Scientist: The target is an S-adenosyl-L-methionine methyltransferase from Pseudomonadota.

Target sequence: MSRLDSFIRRVSAQRDCLNAAAELIRDVPGPVLEFGLGNGRTYDHLRMLFPERLIYVFERQVAAHPDCVPPDECLLLGDLRETLDTAGEVIGAPAALAHIDIGSGDPAANAELAAFLAPRLRRLMAPGGVVVSDQDLGVPEWEALRPPPSVRPGRYFMARV

Starting minibinder: MSLSEKIKKLKRNVKRLVTIAGTNIAYKLWQIAKKPGEEQEKALKQFEKDVEEILSELIKKILEKIEEV

Structure prediction before any mutation:
């Protein structure tokens, strides 16, 4: 498998999972949380799916195209270990959807960051909301959802809060 | 920051604060809709107080944002 093929598979899984999540939260009030901005592709897709929801982005450094950067009031810029402390006040309402895109090339670091994020994300989410994640967050209270058929098993994780 | 830019930022912040308040009201009602009917009636009485509190907080936050300009 080429690096291009792997990239296409990854972004297709993200899109398909986010599209499925949009249907699952149709009747759940709340903002959307985007953990990781990168080049801004999934943030741009979330704006298309949710033109009337607030979308808050957590990112360490902004490297996205200017057209794909949220306004300052919706950007939680900095180290996640610091920005999560005040996130609830900034967001102001229980979240209906969280998209977790924090993976790096270091699986141990990914697991450590996921373990830090999971209990804090629990406190931000609305009951009935959905989490779409590149990491297994391992929250036993959440109902594991089957990703869309187009997504390889174990590639992406979906859960109902 | 120019006054024009400050006003644009104020407009975004006011819209965001109004959306947050509306979201919290909608969330409260969504929770009530999931309750058994007998519990819904009691929850609707409490909902009146919740709406007053949410809107009172919204007013305070908007006025604070105006003062920052």
């Amino acid at each position: 498998m080429s690096r291009l093929d792997s990239f296409i598979r990854r972004v297709s899984a993200q899109r398909d999972c986010l599209n499925a999540a949009a249907e699952l939260i149709r009747d759940v009030p709340g903002p959307v949380l985007e953990f990781g901005l990168g080049n801004g592709r999934t943030y741009d897709h979330l704006r298309m799916l949710f033109p009337e929801r607030l979308i808050y982005v957590f990112e360490r450094q902004v490297a996205a195209h200017p057209d794909c950067v949220p306004p300052d009031e919706c950007l939680l810029l900095g180290d996640l270990r610091e920005t999560l402390d005040t996130a609830g006040e900034v967001i102001g309402a229980p979240a209906a959807l969280a998209h977790i895109d924090i993976g790096s090339g270091d699986p141990a670091a990914n697991a450590e960051l996921a373990a830090f994020l999971a209990p804090r994300l629990r406190r931000l989410m609305a009951p009935g909301g959905v989490v779409v994640s590149d990491q297994d967050l391992g929250v036993p209270e959440w109902e594991a959802l089957r990703p869309p058929p187009s997504v390889r098993p174990g590639r992406y994780f979906m859960a109902r809060v | 920051m120019s006054l024009s830019e400050k006003i644009k930022k104020l407009k975004r912040n006011v819209k965001r604060l109004v959306t947050i308040a509306g979201t919290n009201i909608a969330y409260k009602l969504w929770q009530i809709a999931k309750k058994p009917g007998e519990e819904q009636e009691k929850a609707l009485k409490q909902f009146e107080k919740d709406v007053e509190e949410i809107l009172s907080e919204l007013i305070k936050k908007i006025l604070e944002k105006i003062e920052e300009v």

All structures and binding outcomes here are computed predictions, and none has been measured.

The first variant edits the binder with Arg16Lys, Ile20Gln and Asn24Lys. Arg16 lies against target Leu54 and Glu73, Ile20 against Leu54 and Gly92, and Asn24 touches Ala93 and hydrogen-bonds to the Gly92 backbone. What happens?

Colleague: It ranks far worse, and the binder cannot be placed reliably. Losing both a nonpolar contact and a backbone bond may be responsible, but the edits can't be separated.

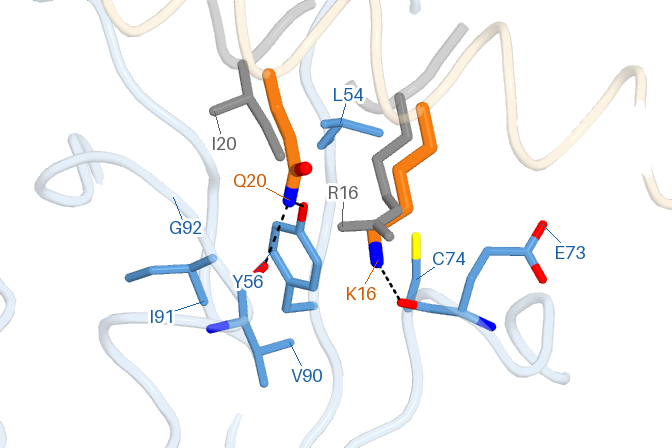
Arg16Lys and Ile20Gln near target Leu54, Glu73 and Gly92, with old side chains gray, new ones orange and target residues blue. Only one of the repeated predictions is pictured each time, with dashes for its possible hydrogen bonds; a bond that most other predictions lack is treated as absent in the text.

Scientist: Back on the starting design, what about Trp30Tyr with Phe47Leu? Trp30 bonds to the target's Asp27 backbone and touches Val28, Pro29 and Pro127. Phe47, on the binder's second helix, has no lasting contact.

Colleague: This ranks better and becomes the running best. Tyr30 rests on target Asp27, Val28 and Pro29, while Leu47 stays off the interface. Binder Asn13 now reaches target Glu73 and Arg16 bonds to the Val90 backbone, though Tyr27 loses Pro127. Either edit might help the first helix settle.

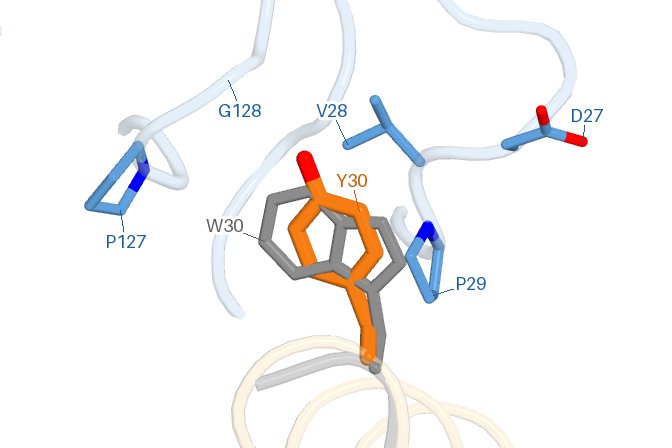
Trp30Tyr beside target Asp27, Val28, Pro29 and Pro127.

Scientist: Next come Ile20Val, Asn24Tyr and Tyr27Ala. Ile20 and Asn24 meet the target around Gly92, and Tyr27 covers target Pro94 and Ala126.

Colleague: The set is predicted to be severely damaging, leaving no dependable binding arrangement. Shrinking two side chains while enlarging the one between them probably spoils the fit.

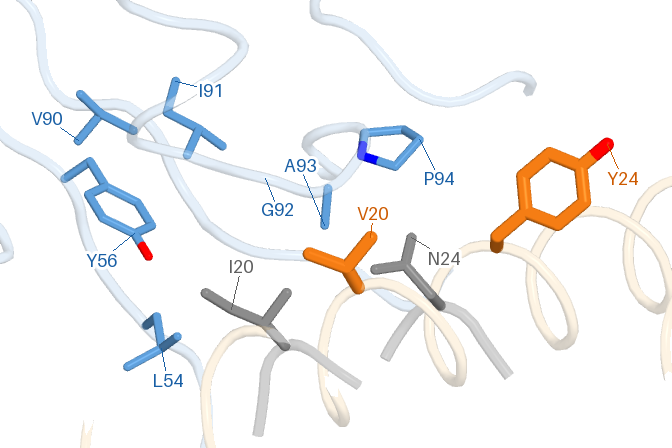
Ile20Val and Asn24Tyr near target Leu54, Gly92 and Ala93.

Scientist: And Asn13Glu with Tyr30His? Asn13 touches target Glu73, and Tyr30 spans target Asp27 to Pro29.

Colleague: That ranks worse. Glu13 puts a negative charge beside target Glu73, where repulsion is likely. His30 bonds to the Asp27 backbone and keeps Pro29 but loses Val28, which could also cost something.

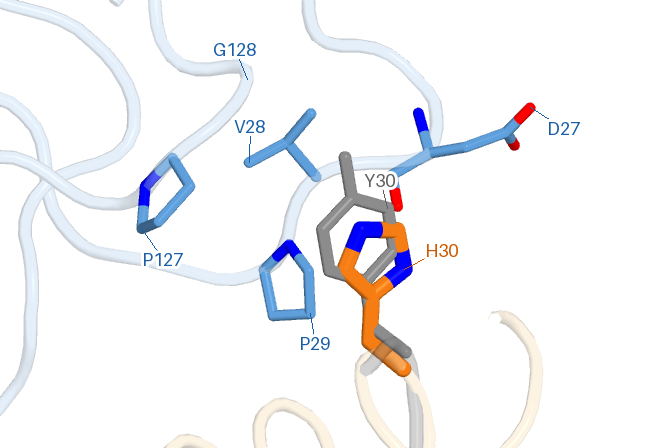
Tyr30His beside target Asp27, Val28 and Pro29.

Scientist: What of Leu3Glu, Asn24Gln and Glu41Lys? Of these, only Asn24 engages the target steadily, at the Gly92 backbone and Ala93.

Colleague: Together they are predicted to be advantageous, and all join the running best. Gln24 keeps the Gly92 bond without touching Ala93. Binder Tyr27 regains target Pro127, and Tyr30 trades Asp27 for a bond to the Pro127 backbone. The longer amide may suit the spacing, although Glu3 and Lys41 could matter without touching the target.

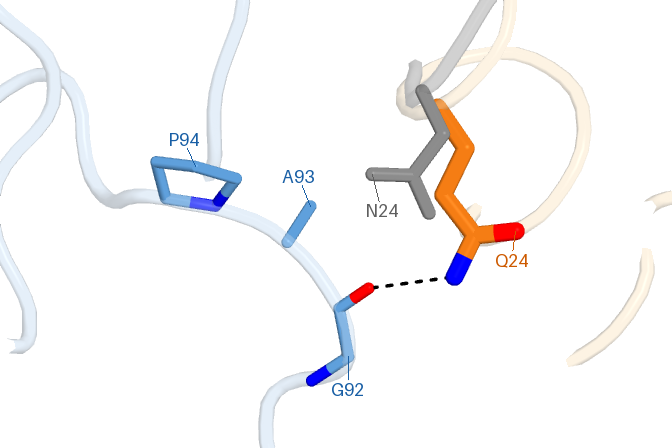
Asn24Gln beside target Gly92, Ala93 and Pro94.

Scientist: How does Thr23His do alone? Thr23 sits against target Gly30 and Ala93.

Colleague: Far worse than the running best. His23 touches target Gly92 and Ala93, while binder Arg16 loses Tyr56 and its Val90 bond, and Arg12 loses its close fit against Glu73. The ring seems too bulky here, disturbing contacts further along the helix.

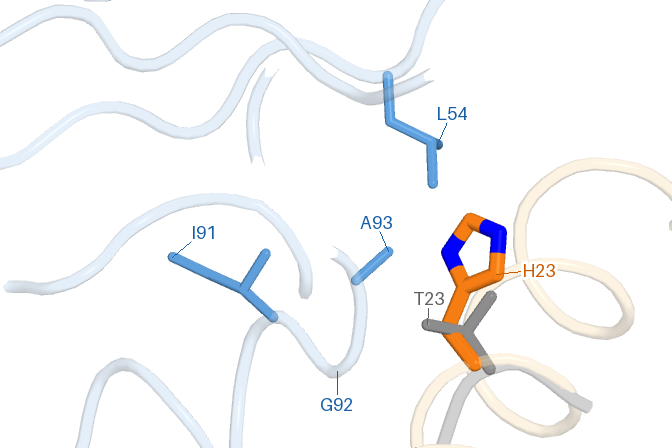
Thr23His near target Gly92 and Ala93, with the old binder laid onto the new pose.

Scientist: Take Arg12Leu, Ile20His and Tyr30Lys. Arg12 touches target Pro71 and forms a salt bridge with Glu73. Ile20 meets Leu54 and Gly92, and Tyr30 meets Val28, Pro29 and the Pro127 backbone.

Colleague: The prediction is that they are very harmful, and no trustworthy complex emerges. A charge pair, a nonpolar contact and an aromatic ring go at once, so any could be responsible.

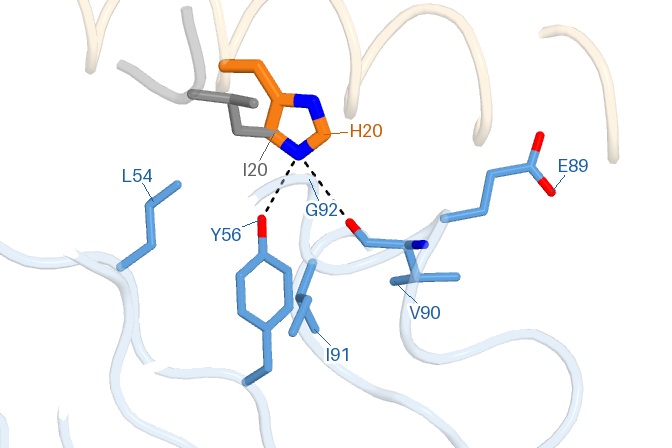
Ile20His near target Leu54, Val90 and Gly92.

Scientist: What about just Arg16His? Arg16 runs along target Leu54, Tyr56 and Glu73 and bonds to the Val90 backbone.

Colleague: It is predicted to be tolerated, ranking about level, so Arg16 stays. His16 keeps target Leu54 and Glu73 and hydrogen-bonds to Tyr56, though binder Ala26 loses Pro29 and Tyr27 loses Ala126. The new bond may compensate, suggesting that a full positive charge is optional here.

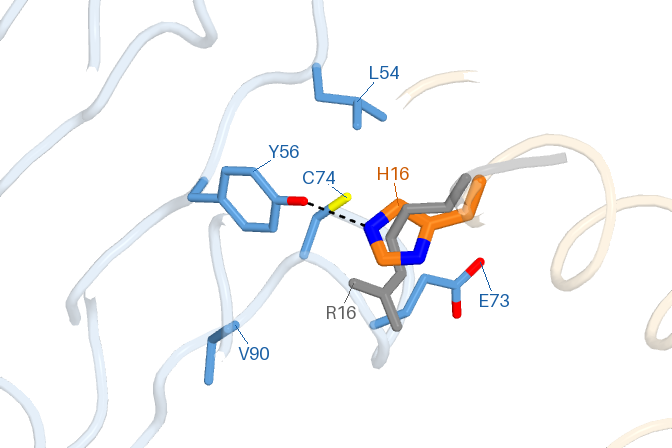
Arg16His among target Leu54, Tyr56, Glu73 and Val90.

Scientist: Now Arg12Lys and Tyr30Phe. Arg12 pairs with target Glu73, and Tyr30 bonds to the target's Pro127 backbone.

Colleague: The variant ranks much worse. The binder sits differently, and neither new residue holds on to the target. Lysine lacks arginine's broad bonding group and phenylalanine lacks the hydroxyl, so similar chemistry may not be enough at one or both ends.

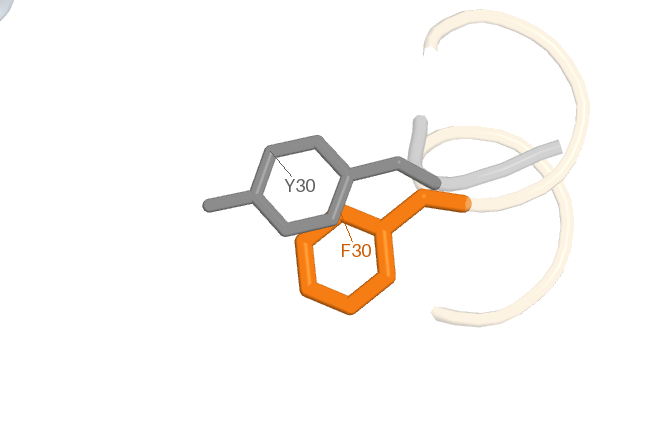
Tyr30Phe, with the old binder laid onto the new pose and no target residue close enough to draw.

Scientist: And Arg12His with Tyr27Gln? Arg12 meets target Pro71 and Glu73, while Tyr27 lies across Pro29, Pro94, Ala126 and Pro127.

Colleague: These are predicted to be highly damaging. His12 keeps only target Pro71, and binder Arg16 loses its Val90 bond. Gln27 bonds to the Pro29 and Pro94 backbones but leaves Ala126 and Pro127. Those bonds apparently can't repay the lost salt bridge and the ring's fit against prolines.

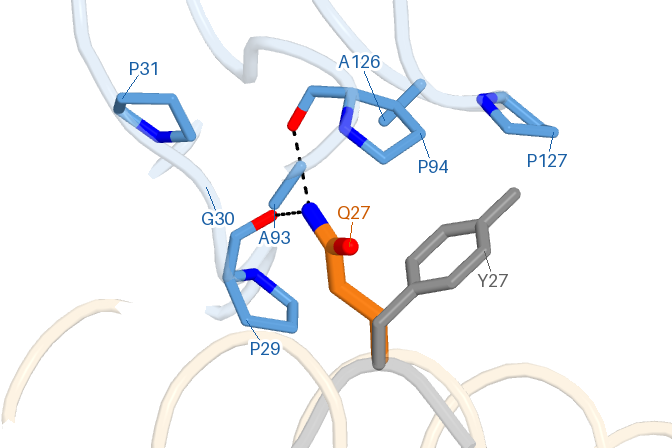
Tyr27Gln among target Pro29, Pro94, Ala126 and Pro127.

Scientist: Suppose Asn13Glu is paired with Tyr27Leu. Asn13 touches target Glu73, and Tyr27 covers that proline-rich patch.

Colleague: The pair ranks worse. Glu13 again sits by the like charge of target Glu73, although binder Lys9 gains a salt bridge there. Leu27 reaches only Pro94, and Tyr30 loses its Pro127 bond. Repulsion and reduced coverage are both plausible costs.

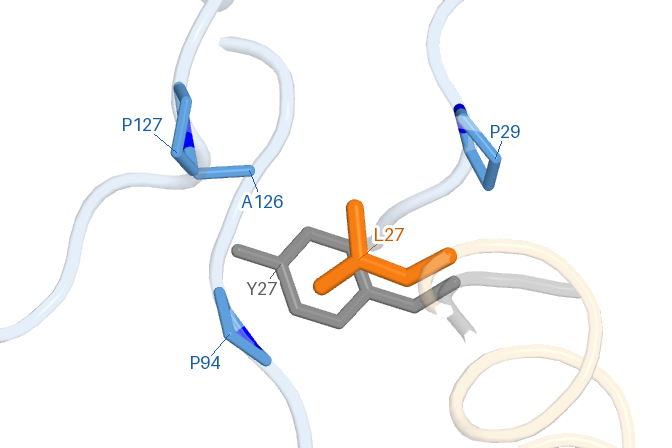
Tyr27Leu beside target Pro29, Pro94, Ala126 and Pro127.

Scientist: What about Ala26Gln, Tyr30Arg and Leu55Val? Ala26 touches target Pro29, Tyr30 meets Val28, Pro29 and Pro127, and Leu55 makes no regular contact.

Colleague: They rank far worse, with the binder's position uncertain. Long polar side chains may suit this nonpolar surface poorly, or Val55 may unsettle the binder's fold.

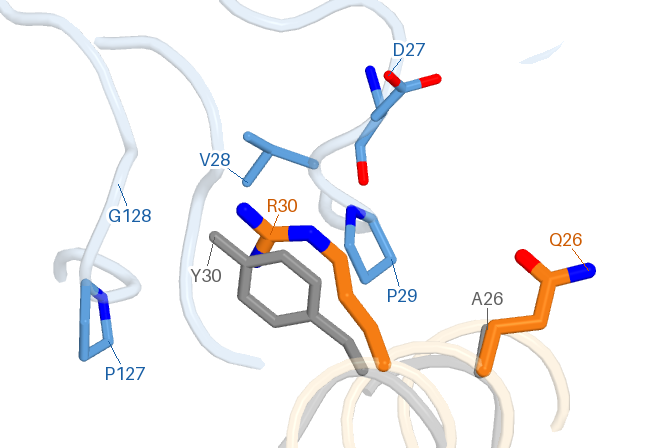
Tyr30Arg and Ala26Gln near target Val28, Pro29 and Pro127, with the variant laid onto the earlier design's pose.

Scientist: And Arg16Met alone, replacing the side chain that meets target Leu54, Tyr56, Glu73 and the Val90 backbone?

Colleague: That is predicted to be very harmful, and no convincing placement is found. Methionine has length but cannot donate a side-chain hydrogen bond. Since histidine is tolerated, polar bonding probably matters more than reach.

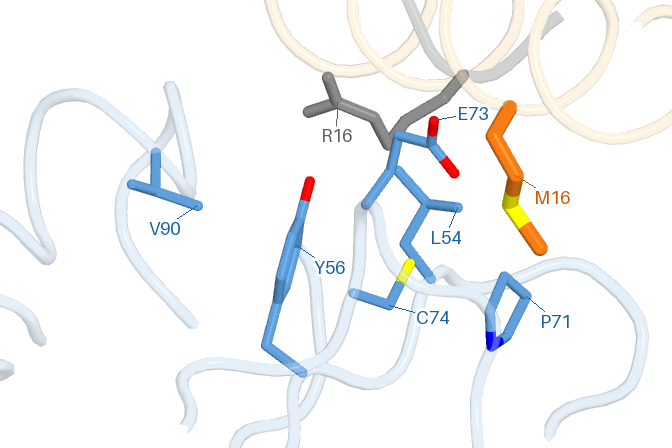
Arg16Met near target Leu54, Tyr56, Glu73 and Val90.

Scientist: Consider Lys9Arg, Arg16Lys and Thr23Val. Lys9 only grazes target Asp72 and Glu73, Arg16 bonds to Val90, and Thr23 meets Gly30 and Ala93.

Colleague: The ranking falls sharply, and the complex is not reliably modelled. Lysine may not reproduce the flat bonding group of arginine or histidine, and valine removes threonine's hydroxyl, but no edit can be singled out.

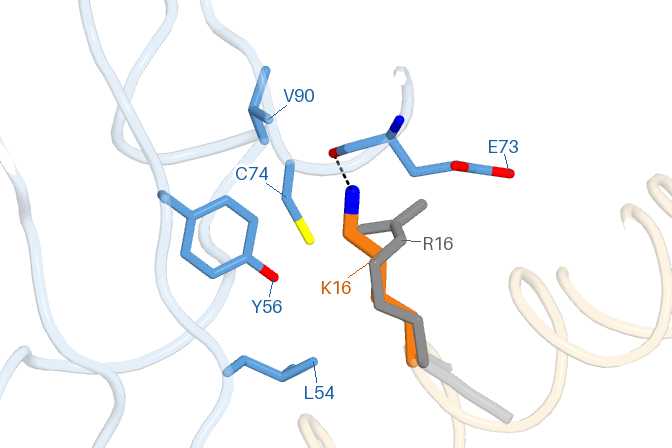
Arg16Lys near target Leu54, Tyr56, Glu73 and Val90.

Scientist: What does Thr23Asp do by itself, where Thr23 touches target Gly30 and Ala93?

Colleague: It is predicted to be helpful and is carried into the running best. Asp23 touches only target Gly30, and binder Tyr27 loses Pro29. A short polar group may suit this loop, but the contacts don't explain the gain.

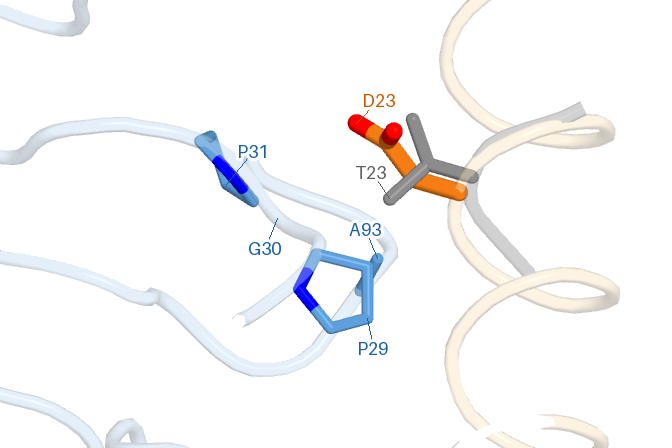
Thr23Asp beside target Pro29, Gly30 and Ala93.

Scientist: Then Asp23Ala, replacing the residue against target Gly30?

Colleague: It ranks much worse. Ala23 merely brushes the target. Binder Arg12 loses Pro71, and Arg16 and Tyr30 lose their backbone bonds to Val90 and Pro127. This central position appears to steady both ends of the interface, so being small is not sufficient.

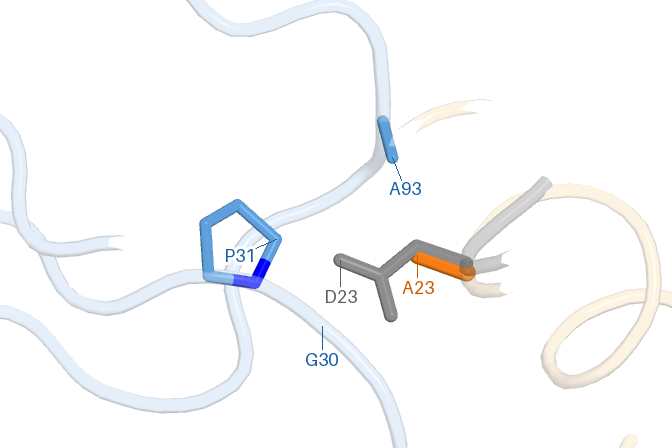
Asp23Ala near target Gly30, Pro31 and Ala93.

Scientist: What if Asp23Thr and Tyr30Trp restore two starting residues? Asp23 touches target Gly30, and Tyr30 meets Val28, Pro29 and the Pro127 backbone.

Colleague: The combination is predicted to be strongly damaging. Thr23 touches target Ala93 instead, Trp30 bonds to the Asp27 backbone rather than Pro127, and binder Ala26 loses Pro29. Threonine already ranks below aspartate, and the larger ring may add to the loss.

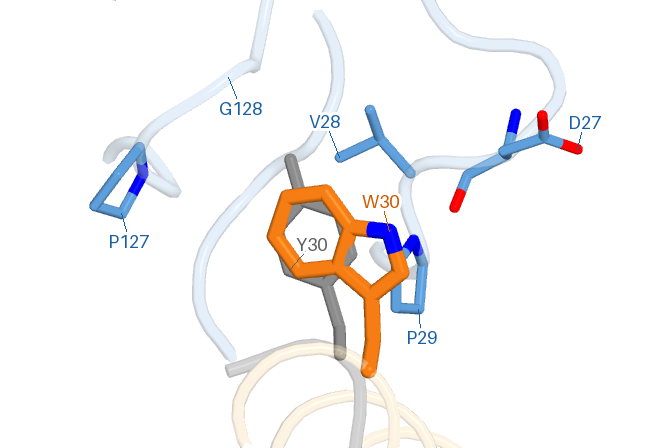
Tyr30Trp beside target Asp27, Val28, Pro29 and Pro127.

Scientist: How about Arg12Phe, Arg16Lys and Asp23Ile? The arginines flank target Glu73, and Asp23 meets Gly30.

Colleague: Those rank far worse, without a credible docked structure. Phenylalanine cannot form the salt bridge and isoleucine makes the central position nonpolar, so there are several likely causes.

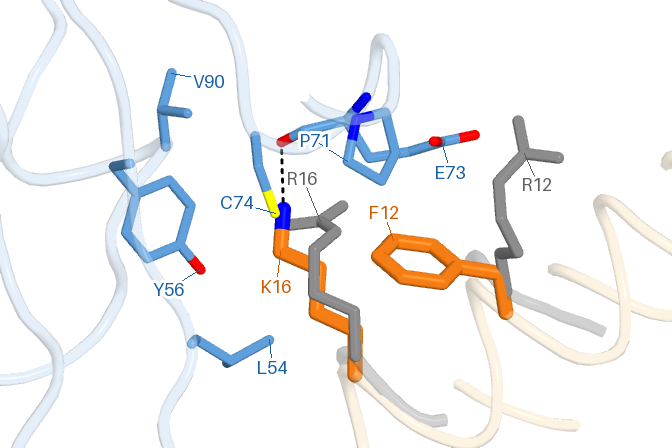
Arg16Lys and Arg12Phe near target Tyr56, Pro71 and Glu73.

Scientist: And Asp23Ser with Gln24Tyr? Asp23 touches target Gly30, and Gln24 bonds to the Gly92 backbone.

Colleague: They are predicted to be severely harmful, with the binder's placement again unresolved. Serine may be too small, or tyrosine too bulky to stand in for the amide.

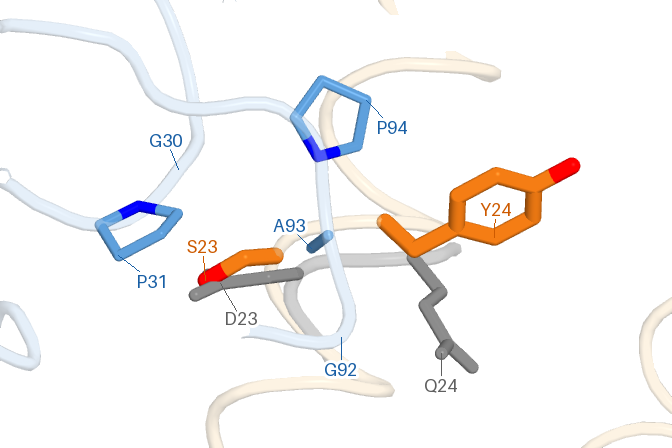
Gln24Tyr and Asp23Ser near target Gly30, Gly92 and Ala93, with the variant laid onto the earlier design's pose.

Scientist: Which design comes out best overall?

Colleague: The one carrying Leu3Glu, Thr23Asp, Asn24Gln, Trp30Tyr, Glu41Lys and Phe47Leu. It ranks far better than the start, and its interface is predicted with confidence.

Final sequence: MSESEKIKKLKRNVKRLVTIAGDQIAYKLYQIAKKPGEEQKKALKQLEKDVEEILSELIKKILEKIEEV

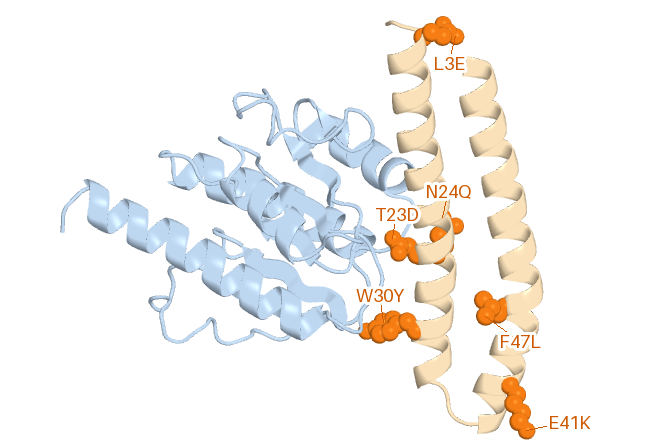
The whole final complex, with the target pale blue, the binder pale orange and side chains that differ from the start as orange spheres.

Scientist: So what does this target want from a binder?

Colleague: The predictions favor one helix laid across the target's loops. At one end, binder Lys9 and Arg12 pair with target Asp72 and Glu73, with neutral Asn13 alongside. Position 16 suits a flat hydrogen-bond donor, arginine or histidine, near target Leu54 and Tyr56.

In the middle, binder Thr19 and Ile20 rest on target Leu54 and Gly92, short polar Asp23 meets Gly30, and the Gln24 amide bonds to the Gly92 backbone. At the other end, small Ala26 and the rings of Tyr27 and Tyr30 cover the target's surface around Pro29, Pro94 and Pro127, with Tyr30 adding a backbone bond.

The clearest things to avoid in the binder are methionine at 16 and histidine or alanine at 23. The predictions also lean against an acid at 13, tyrosine at 24, and replacing Arg12, Ile20 or either interface tyrosine, though that evidence comes only from combined edits.